The target is a TIR domain-containing protein from Nocardia, possibly a single domain of it: MTKIFLSYRITDSAYAVREISKRMAERIGRDNVFRDDDSLELGSSYARRIRREVEQCDLLVAVIGPHWLDADEHGRRRLDDDRDWVRYEIRTAYERATPVIPVLLDDTELPAVAELPADIRTLGRSQYWRIRQRTMDSDIGDLIARLLPEPEPGTAPPAGHTQVNRADRGSTTATNNGGTQNISIGRDHRGRR

The starting design is a 63-residue minibinder: ETYKEKAIKYLKTKMGLSDKEVEELFSYYYKKFSNISFTEEDFYRYIYYYLIYIQEQKEEKKQ

A model of the two together, with the target as the first chain:
Amino acid sequence: MTKIFLSYRITDSAYAVREISKRMAERIGRDNVFRDDDSLELGSSYARRIRREVEQCDLLVAVIGPHWLDADEHGRRRLDDDRDWVRYEIRTAYERATPVIPVLLDDTELPAVAELPADIRTLGRSQYWRIRQRTMDSDIGDLIARLLPEPEPGTAPPAGHTQVNRADRGSTTATNNGGTQNISIGRDHRGRR
Amino acid sequence: ETYKEKAIKYLKTKMGLSDKEVEELFSYYYKKFSNISFTEEDFYRYIYYYLIYIQEQKEEKKQ
């Protein structure tokens, strides 16, 4: 089963992160989505826990919103501190050859290589996905479809019932058996040409 | 040029791998990423930029 580490800054959109986490958990199970909201937790045991969780994951999803590069309350950019937890999470994934997948919120740009510390700067070269608030459900669905294996048949009761109107339409479009050709009933086509 | 071609070229010219060693490396990453639904393009793109990252980290440690 695919295991995901969700990396994000608390100052970015909590709603988007919560929806992404929920939809991934529906696909791969709650125990396989790690999301740590304790960015204020301190101590060396926390660092060892994060290292273990990253090491056990198949991929790290880095949710990047408009405040991801912002400075802390002292006017220093958090990303420039080598003790920054988001930086630590991403660096640890790279050290383990774990794929890092940037997910950009709305109009957020992927950080340029020059804006990133050396230990994580390849993030600026990554293929990325975008989730916009306006189309959030479909954007998350596309991300999940692109990255995660399909669930086993008959094992995934739909917790959220993400049935879209498209599913209903898809089941009714099997064949236009030429019945639509009322408009082609034009006299000229029965004649041989 | 495809990302597969870029990765092969980088492995052979920058890292000096033989054809057999290139195949073994791709087989290793195919197995490692078996729980992710990468397209072929995504797979080779990831490997290509990861190889660049490794080389850059080695060069920085020499400084």
């Amino acid at each position: 089963m695919t295991k995901i580490f969700l990396s994000y800054r608390i100052t970015d959109s909590a709603y988007a992160v919560r929806e992404i986490s929920k939809r991934m958990a529906e696909r791969i199970g709650r125990d396989n989505v790690f999301r740590d909201d304790d960015s204020l937790e301190l101590g060396s045991s926390y660092a060892r826990r994060i290292r273990r969780e990253v090491e056990q994951c198949d991929l790290l999803v880095a949710v990047i919103g408009p405040h991801w590069l912002d400075a802390d309350e002292h006017g220093r950019r958090r990303l420039d501190d080598d003790r920054d937890w988001v930086r630590y999470e991403i660096r640890t994934a790279y050290e383990r050859a774990t794929p890092v997948i940037p997910v950009l919120l709305d109009d957020t740009e992927l950080p340029a290589v020059a804006e990133l510390p050396a230990d994580i700067r390849t993030l600026g070269r990554s293929q990325y996905w975008r989730i916009r608030q306006r189309t959030m459900d479909s954007d998350i669905g596309d991300l999940i479809a692109r990255l995660l294996p399909e669930p086993e048949p008959g094992t995934a009761p739909p917790a959220g019932h993400t049935q879209v109107n498209r599913a209903d339409r898809g089941s009714t479009t099997a064949t236009n058996n030429g019945g639509t050709q009322n408009i082609s009933i034009g006299r000229d086509h029965r004649g041989r040409r | 040029e495809t990302y597969k071609e870029k990765a092969i070229k980088y492995l052979k010219t920058k890292m000096g791998l033989s054809d057999k060693e290139v195949e073994e490396l791709f087989s290793y990453y195919y197995k490692k990423f078996s729980n992710i639904s990468f397209t072929e393009e995504d797979f080779y793109r990831y490997i290509y930029y990861y190889l660049i990252y490794i080389q850059e980290q080695k060069e920085e440690k020499k400084q």

The site runs across the target's Tyr94 to Ile101 and Ala118 to Gln127, with Thr2, Asp58, Leu59 and Arg146 to Leu148 alongside. The binder meets it with the end of helix 2, the following loop and one face of helix 3. Every structure and binding effect here is computed, not measured. Substitutions are always in the binder, and each variant is compared with the parent sequence, the best design up to that point.

Do Phe33Leu, in helix 2, and Ser37Asp, in the loop, bring about stronger binding than that of the parent sequence?

Result: No, predicted binding weakens. In the parent, Phe33 rests on the target's Pro99, and Ser37 pairs backbone to backbone with the target's Leu147. The variant has no reliable pose, and we cannot divide the blame between the two substitutions.

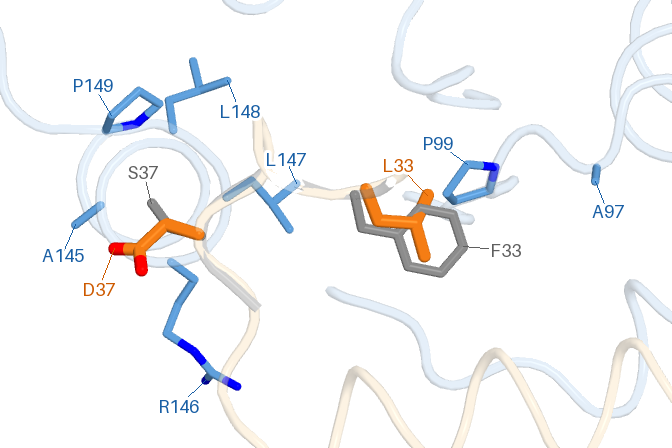
Phe33Leu and Ser37Asp near the target's Pro99 and Leu147, with old side chains gray, new ones orange and target residues blue. Dashes in these pictures mark polar contacts in a single prediction; the text follows the consensus of the predictions, so the two can differ.

Tell me plainly whether Asn35Lys, in the loop, with Lys58Arg, in helix 3, helps or harms binding.

Result: The pair helps greatly in the prediction, and both substitutions enter the parent sequence. Lys35 keeps the asparagine's backbone hydrogen bond to the target's Thr2 and still lies against the target's Asp58, though no longer hydrogen bonded to it. Binder position 58 makes no steady contact before or after. As the pose shifts, the binder's Tyr46 moves its hydrogen bond from the target's Thr98 backbone to that of Val100. A positive charge beside an aspartate may be useful, but neither substitution is tested alone.

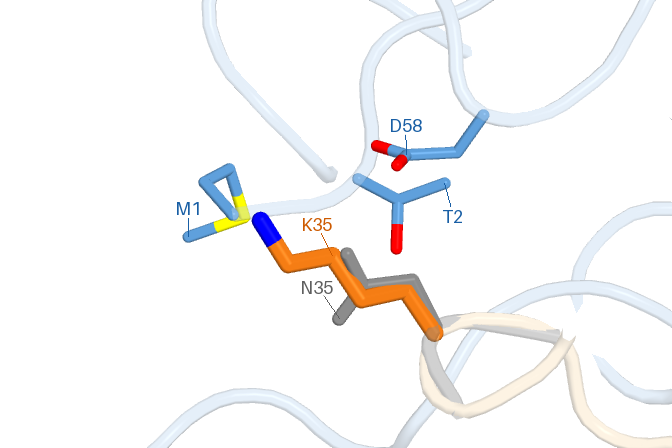
Asn35Lys beside the target's Thr2 and Asp58, with the old binder laid onto the new pose.

I'm tempted to drop Glu56Met, in helix 3, from the panel. Would that mean missing a better binder?

Result: No, drop it; predicted binding declines sharply. Glu56 forms a salt bridge with the target's Arg125, and with methionine no dependable pose emerges. A neutral side chain presumably cannot replace that charge pairing.

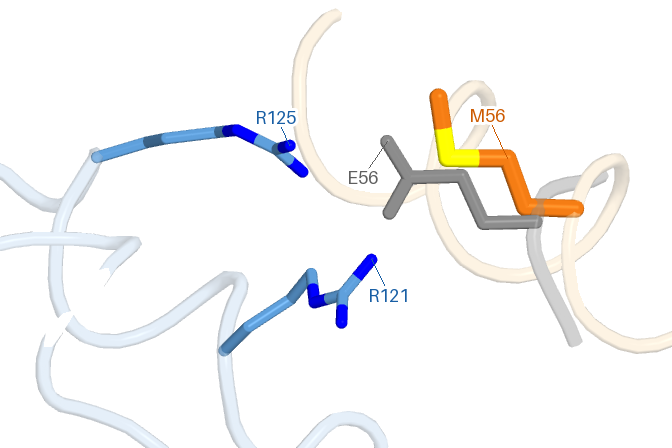
Glu56Met near the target's Arg121 and Arg125, with the variant laid onto the earlier pose.

Is Tyr53Asn, one turn earlier in helix 3, favourable or unfavourable for binding?

Result: Unfavourable, as modelled. Tyr53 lies against the target's Tyr94, Asp119 and Thr122 and hydrogen bonds to the Asp119 backbone. Asparagine reaches only Thr122. It forms a hydrogen bond there, and the binder's Gln57 gains one to Asp119 in the shifted pose, but these apparently cannot repay the lost ring surface.

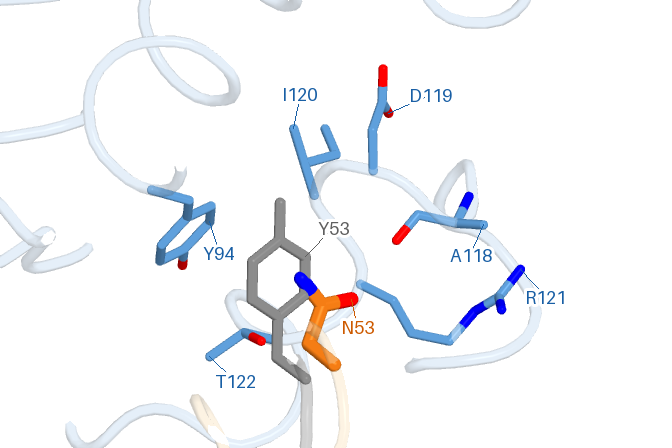
Tyr53Asn among the target's Tyr94, Asp119 and Thr122.

Do Phe38Pro, in the loop, and Glu56Asp, in helix 3, give stronger binding than the parent's?

Result: No, computed binding weakens. The binder adopts a different pose, with Pro38 against the target's Trp129, whereas Phe38 touches Ile101 and Leu147. Asp56 keeps the negative charge but loses the salt bridge to the target's Arg125, perhaps because it is one carbon shorter. Either substitution could be responsible.

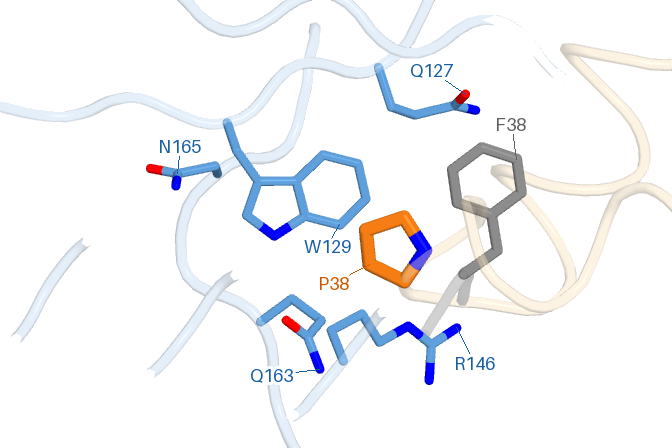
Phe38Pro near the target's Gln127 and Trp129, with the old binder laid onto the new pose.

What about Glu40Tyr with Glu56Leu, both in helix 3: help or harm?

Result: Severe predicted harm. The variant has no trustworthy pose. Glu40 has no steady contact to lose, while Leu56 cannot pair with the target's Arg125. That loss is the likelier cause, given the methionine result, though Tyr40 may contribute.

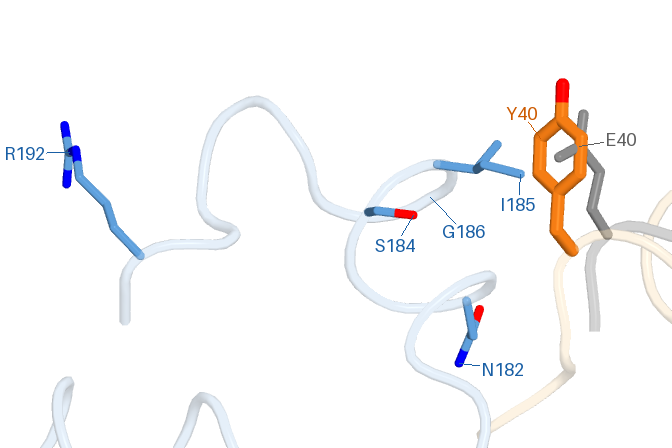
Glu40Tyr near the target's Ser184, Ile185 and Arg192.

Suppose I drop Tyr46Leu, in helix 3. Would I be missing a better binder?

Result: No, drop it; modelled binding falls steeply. Tyr46 covers the target's Pro99 and hydrogen bonds to the Val100 backbone. Leucine is hydrophobic but lacks both the reach and the hydroxyl, which may be why no convincing pose is found.

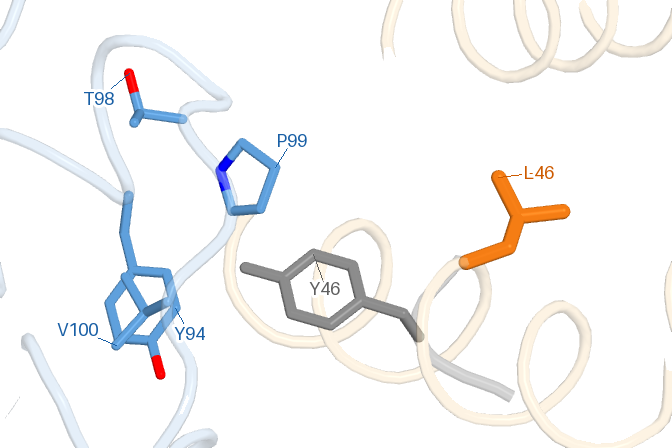
Tyr46Leu by the target's Pro99 and Val100, with the variant laid onto the earlier pose.

State whether Phe33Lys, in helix 2, is favourable or unfavourable.

Result: Strongly unfavourable in the prediction. Phe33 sits on the target's Pro99, and aromatic faces generally suit proline rings. Lysine brings a flexible, charged chain to this nonpolar spot, a plausible reason why the variant has no reliable pose.

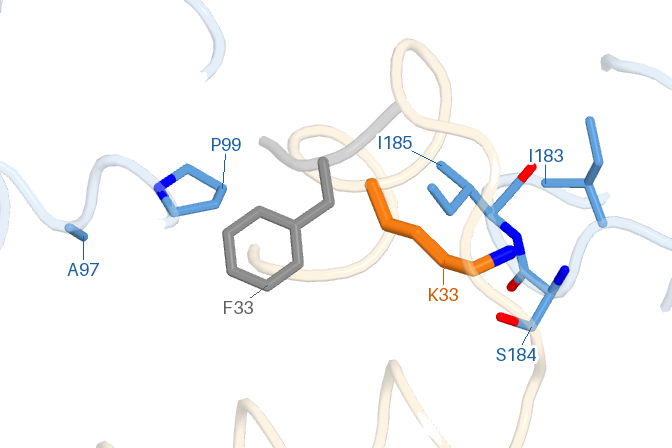
Phe33Lys near the target's Ala97 and Pro99, with the variant laid onto the earlier pose.

Does Ser37Phe, in the loop, bring about stronger binding?

Result: No, predicted binding weakens greatly. Ser37 nestles against the target's Leu147 and hydrogen bonds to the backbones of Leu147 and Leu148. With phenylalanine the binder docks differently, and the ring only grazes the target's Gln127. Such a close backbone approach probably leaves little room for bulk.

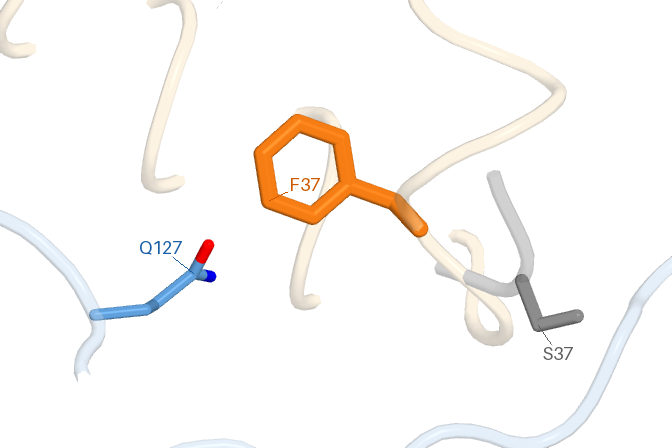
Ser37Phe and the target's Gln127, with the old binder laid onto the new pose.

Tell me whether Tyr53Trp, in helix 3, helps or harms.

Result: It helps predicted binding, and Trp53 joins the parent sequence. Tryptophan keeps the hydrogen bond to the target's Asp119 backbone, stays against Tyr94 and Thr122, and now reaches Glu95. The pose shifts, costing the binder's Glu60 its salt bridge with the target's Arg121. Taken with the asparagine result, this suggests a spot that rewards a broad ring carrying a hydrogen-bond donor.

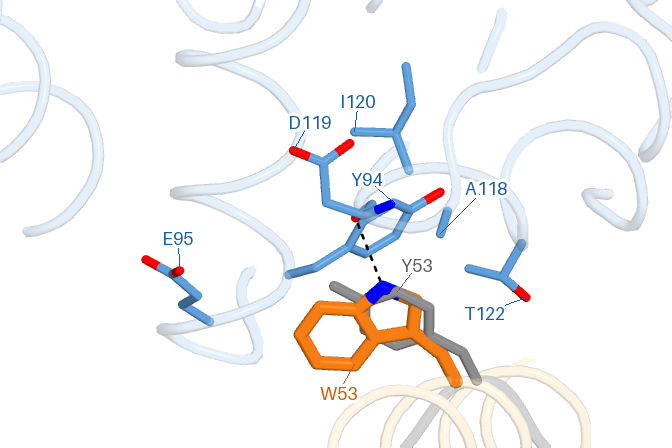
Tyr53Trp among the target's Tyr94, Glu95, Asp119 and Thr122.

If I leave Phe38Asn, in the loop, off the panel, do I miss a better binder?

Result: No; computed binding declines sharply. In the current parent, Phe38 lies against the target's Ile101, Ile183 and Ile185 and makes backbone hydrogen bonds with Ser184 and Ile185. Asparagine yields no dependable pose, perhaps because a polar amide suits these greasy surroundings poorly.

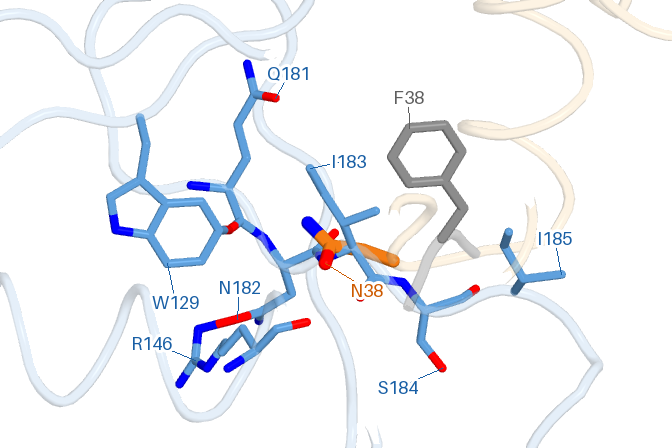
Phe38Asn near the target's Ile183, Ser184 and Ile185, with the variant laid onto the earlier pose.

Is Tyr49Gln, in helix 3, favourable or unfavourable?

Result: Neither; it looks neutral in the prediction, and the parent stays. Tyr49 leans on the target's Arg125 and makes a backbone hydrogen bond to Thr122. In a different pose, Gln49 leans on Thr122 and hydrogen bonds to the Arg125 backbone. One set of contacts seems to substitute for the other.

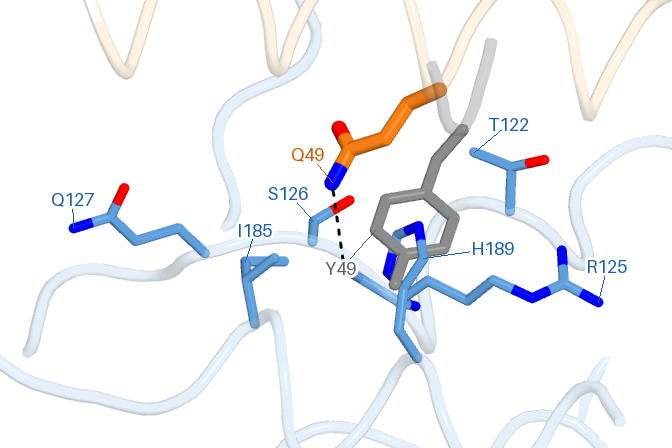
Tyr49Gln beside the target's Thr122 and Arg125.

Does Lys32Asp, in helix 2, make binding stronger than the parent's?

Result: No, modelled binding becomes much weaker. Lys32 hydrogen bonds to the target's Arg96 backbone and lies across Ala97. Aspartate is short and cannot donate a hydrogen bond to a backbone carbonyl, which may explain why no credible pose remains.

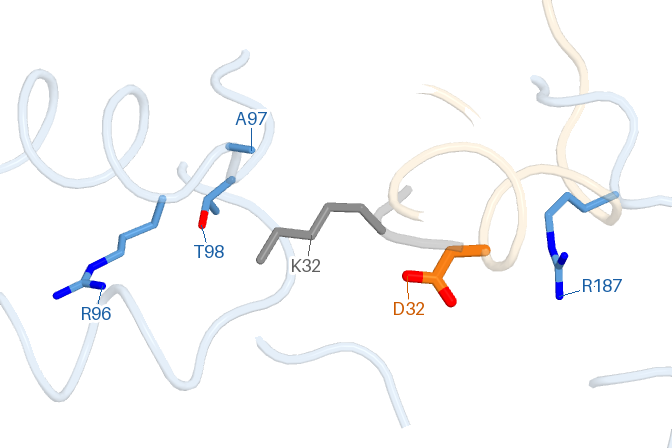
Lys32Asp near the target's Arg96 and Ala97, with the variant laid onto the earlier pose.

Tell me plainly: does Glu40Met with Phe43Ser, both in helix 3, help or harm?

Result: The pair harms predicted binding badly. Position 40 has no steady contact either way, and Phe43 only brushes the target's Ile185, a touch that serine loses as the pose shifts. These contacts do not explain so large a fall. Phe43 might support the binder's own fold, but the pair cannot establish that.

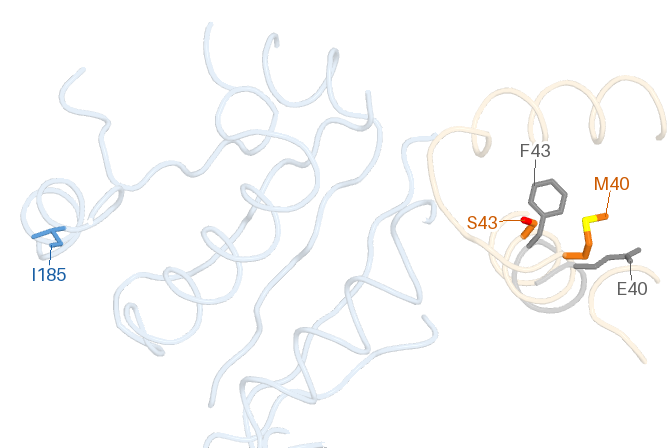
Glu40Met and Phe43Ser, shown with the target's Ile185.

I'm tempted to drop Phe33Tyr, in helix 2. Would that cost me a better binder?

Result: No, drop it; predicted binding declines. Tyrosine keeps the contact with the target's Pro99 and adds a hydrogen bond to the Ala97 backbone. But the pose shifts, and the binder's Phe38 leaves the target's Ile101 for Pro99. Accommodating the hydroxyl may cost more than its bond returns.

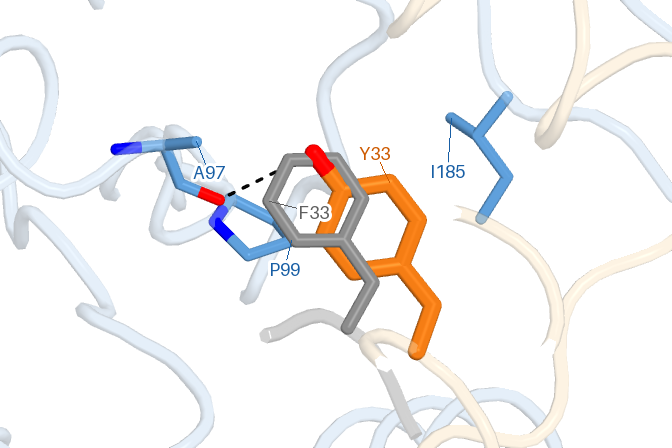
Phe33Tyr by the target's Ala97 and Pro99.

State whether Phe38Ile, in the loop, is favourable or unfavourable.

Result: Favourable in the prediction, so Ile38 enters the parent sequence. The pose shifts, and position 38 gives up its contacts with the target's Ile101 and Ile183 to Ile185, merely skimming Val164. The contacts do not account for the gain. Isoleucine stays hydrophobic, unlike asparagine, and keeps its backbone NH, unlike proline, so it may simply suit the loop better.

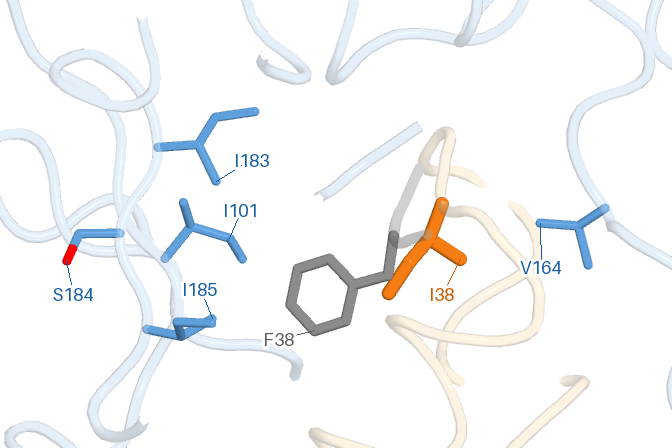
Phe38Ile with the target's Ile101, Val164, Ile183 and Ile185.

Do Glu24Lys, in helix 2, and Tyr46Asn, in helix 3, bring about stronger binding?

Result: No, computed binding weakens greatly. Glu24 makes no steady contact, whereas Tyr46 hydrogen bonds to the target's Val100 backbone. The variant has no reliable pose. Asparagine, like leucine, is probably too short to make that bond, although Lys24 may share the blame.

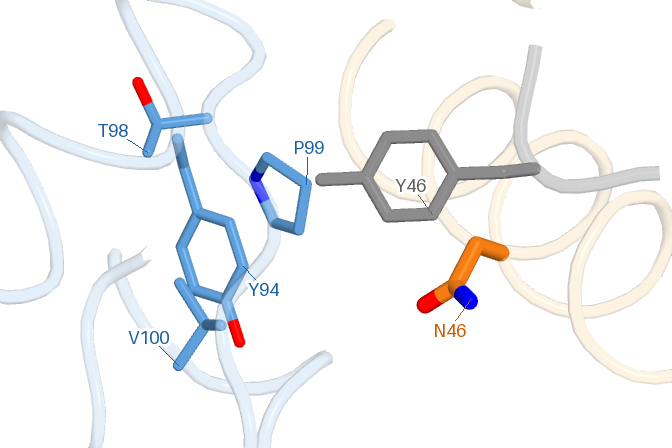
Tyr46Asn near the target's Pro99 and Val100.

And Ile36Leu, in the loop: does it help or harm?

Result: It harms predicted binding severely. Both isomers touch the target's Leu59 and Pro99, but the pose shifts. The binder's Tyr46 trades the target's Val100 backbone for that of Thr98, and its Tyr28 and Trp53 lose touch with the target's Ala97 and Asp119, respectively. The binder's Lys35 gains a salt bridge to the target's Asp58, evidently not enough. Isoleucine's branching close to the backbone may set how the whole binder sits.

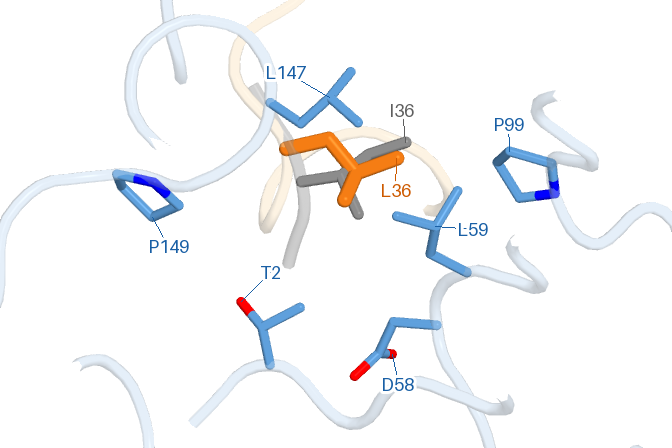
Ile36Leu near the target's Leu59 and Pro99.

The best design overall carries Asn35Lys, Phe38Ile, Tyr53Trp and Lys58Arg. It has a confidently modelled interface and is predicted to bind far better than the start.

Its sequence is: ETYKEKAIKYLKTKMGLSDKEVEELFSYYYKKFSKISITEEDFYRYIYYYLIWIQEQREEKKQ

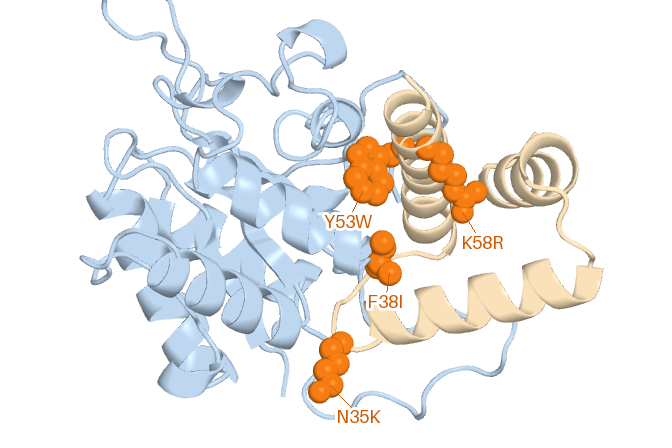
The whole final complex, with the target pale blue, the binder pale orange and side chains that differ from the start as orange spheres.

So what does this target want? Around its Pro99, the predictions favour a closely fitted nonpolar surface from binder Phe33 and Ile36, and a small Ser37 that lets the loop pair with the target's Leu147 backbone. They favour long side chains that reach the target's exposed backbone: binder Lys32 to Arg96, Tyr46 to Val100, and Trp53 to Asp119, with its broad ring against Tyr94 and Thr122. The binder's Tyr50 and Gln57 make similar bonds but go untested. Binder position 56 appears to need glutamate, facing the target's Arg125. Isoleucine is preferred at binder position 38, Lys35 and Arg58 are supported only as a pair, and position 49 tolerates glutamine.

The predictions argue against removing the charge at binder position 56, shortening 32, 46 or 53, adding bulk at 37, or placing a polar group at 33 or 38. Even conservative substitutions deserve caution, since Phe33Tyr and Ile36Leu each gain a polar contact somewhere and are still predicted to bind less well.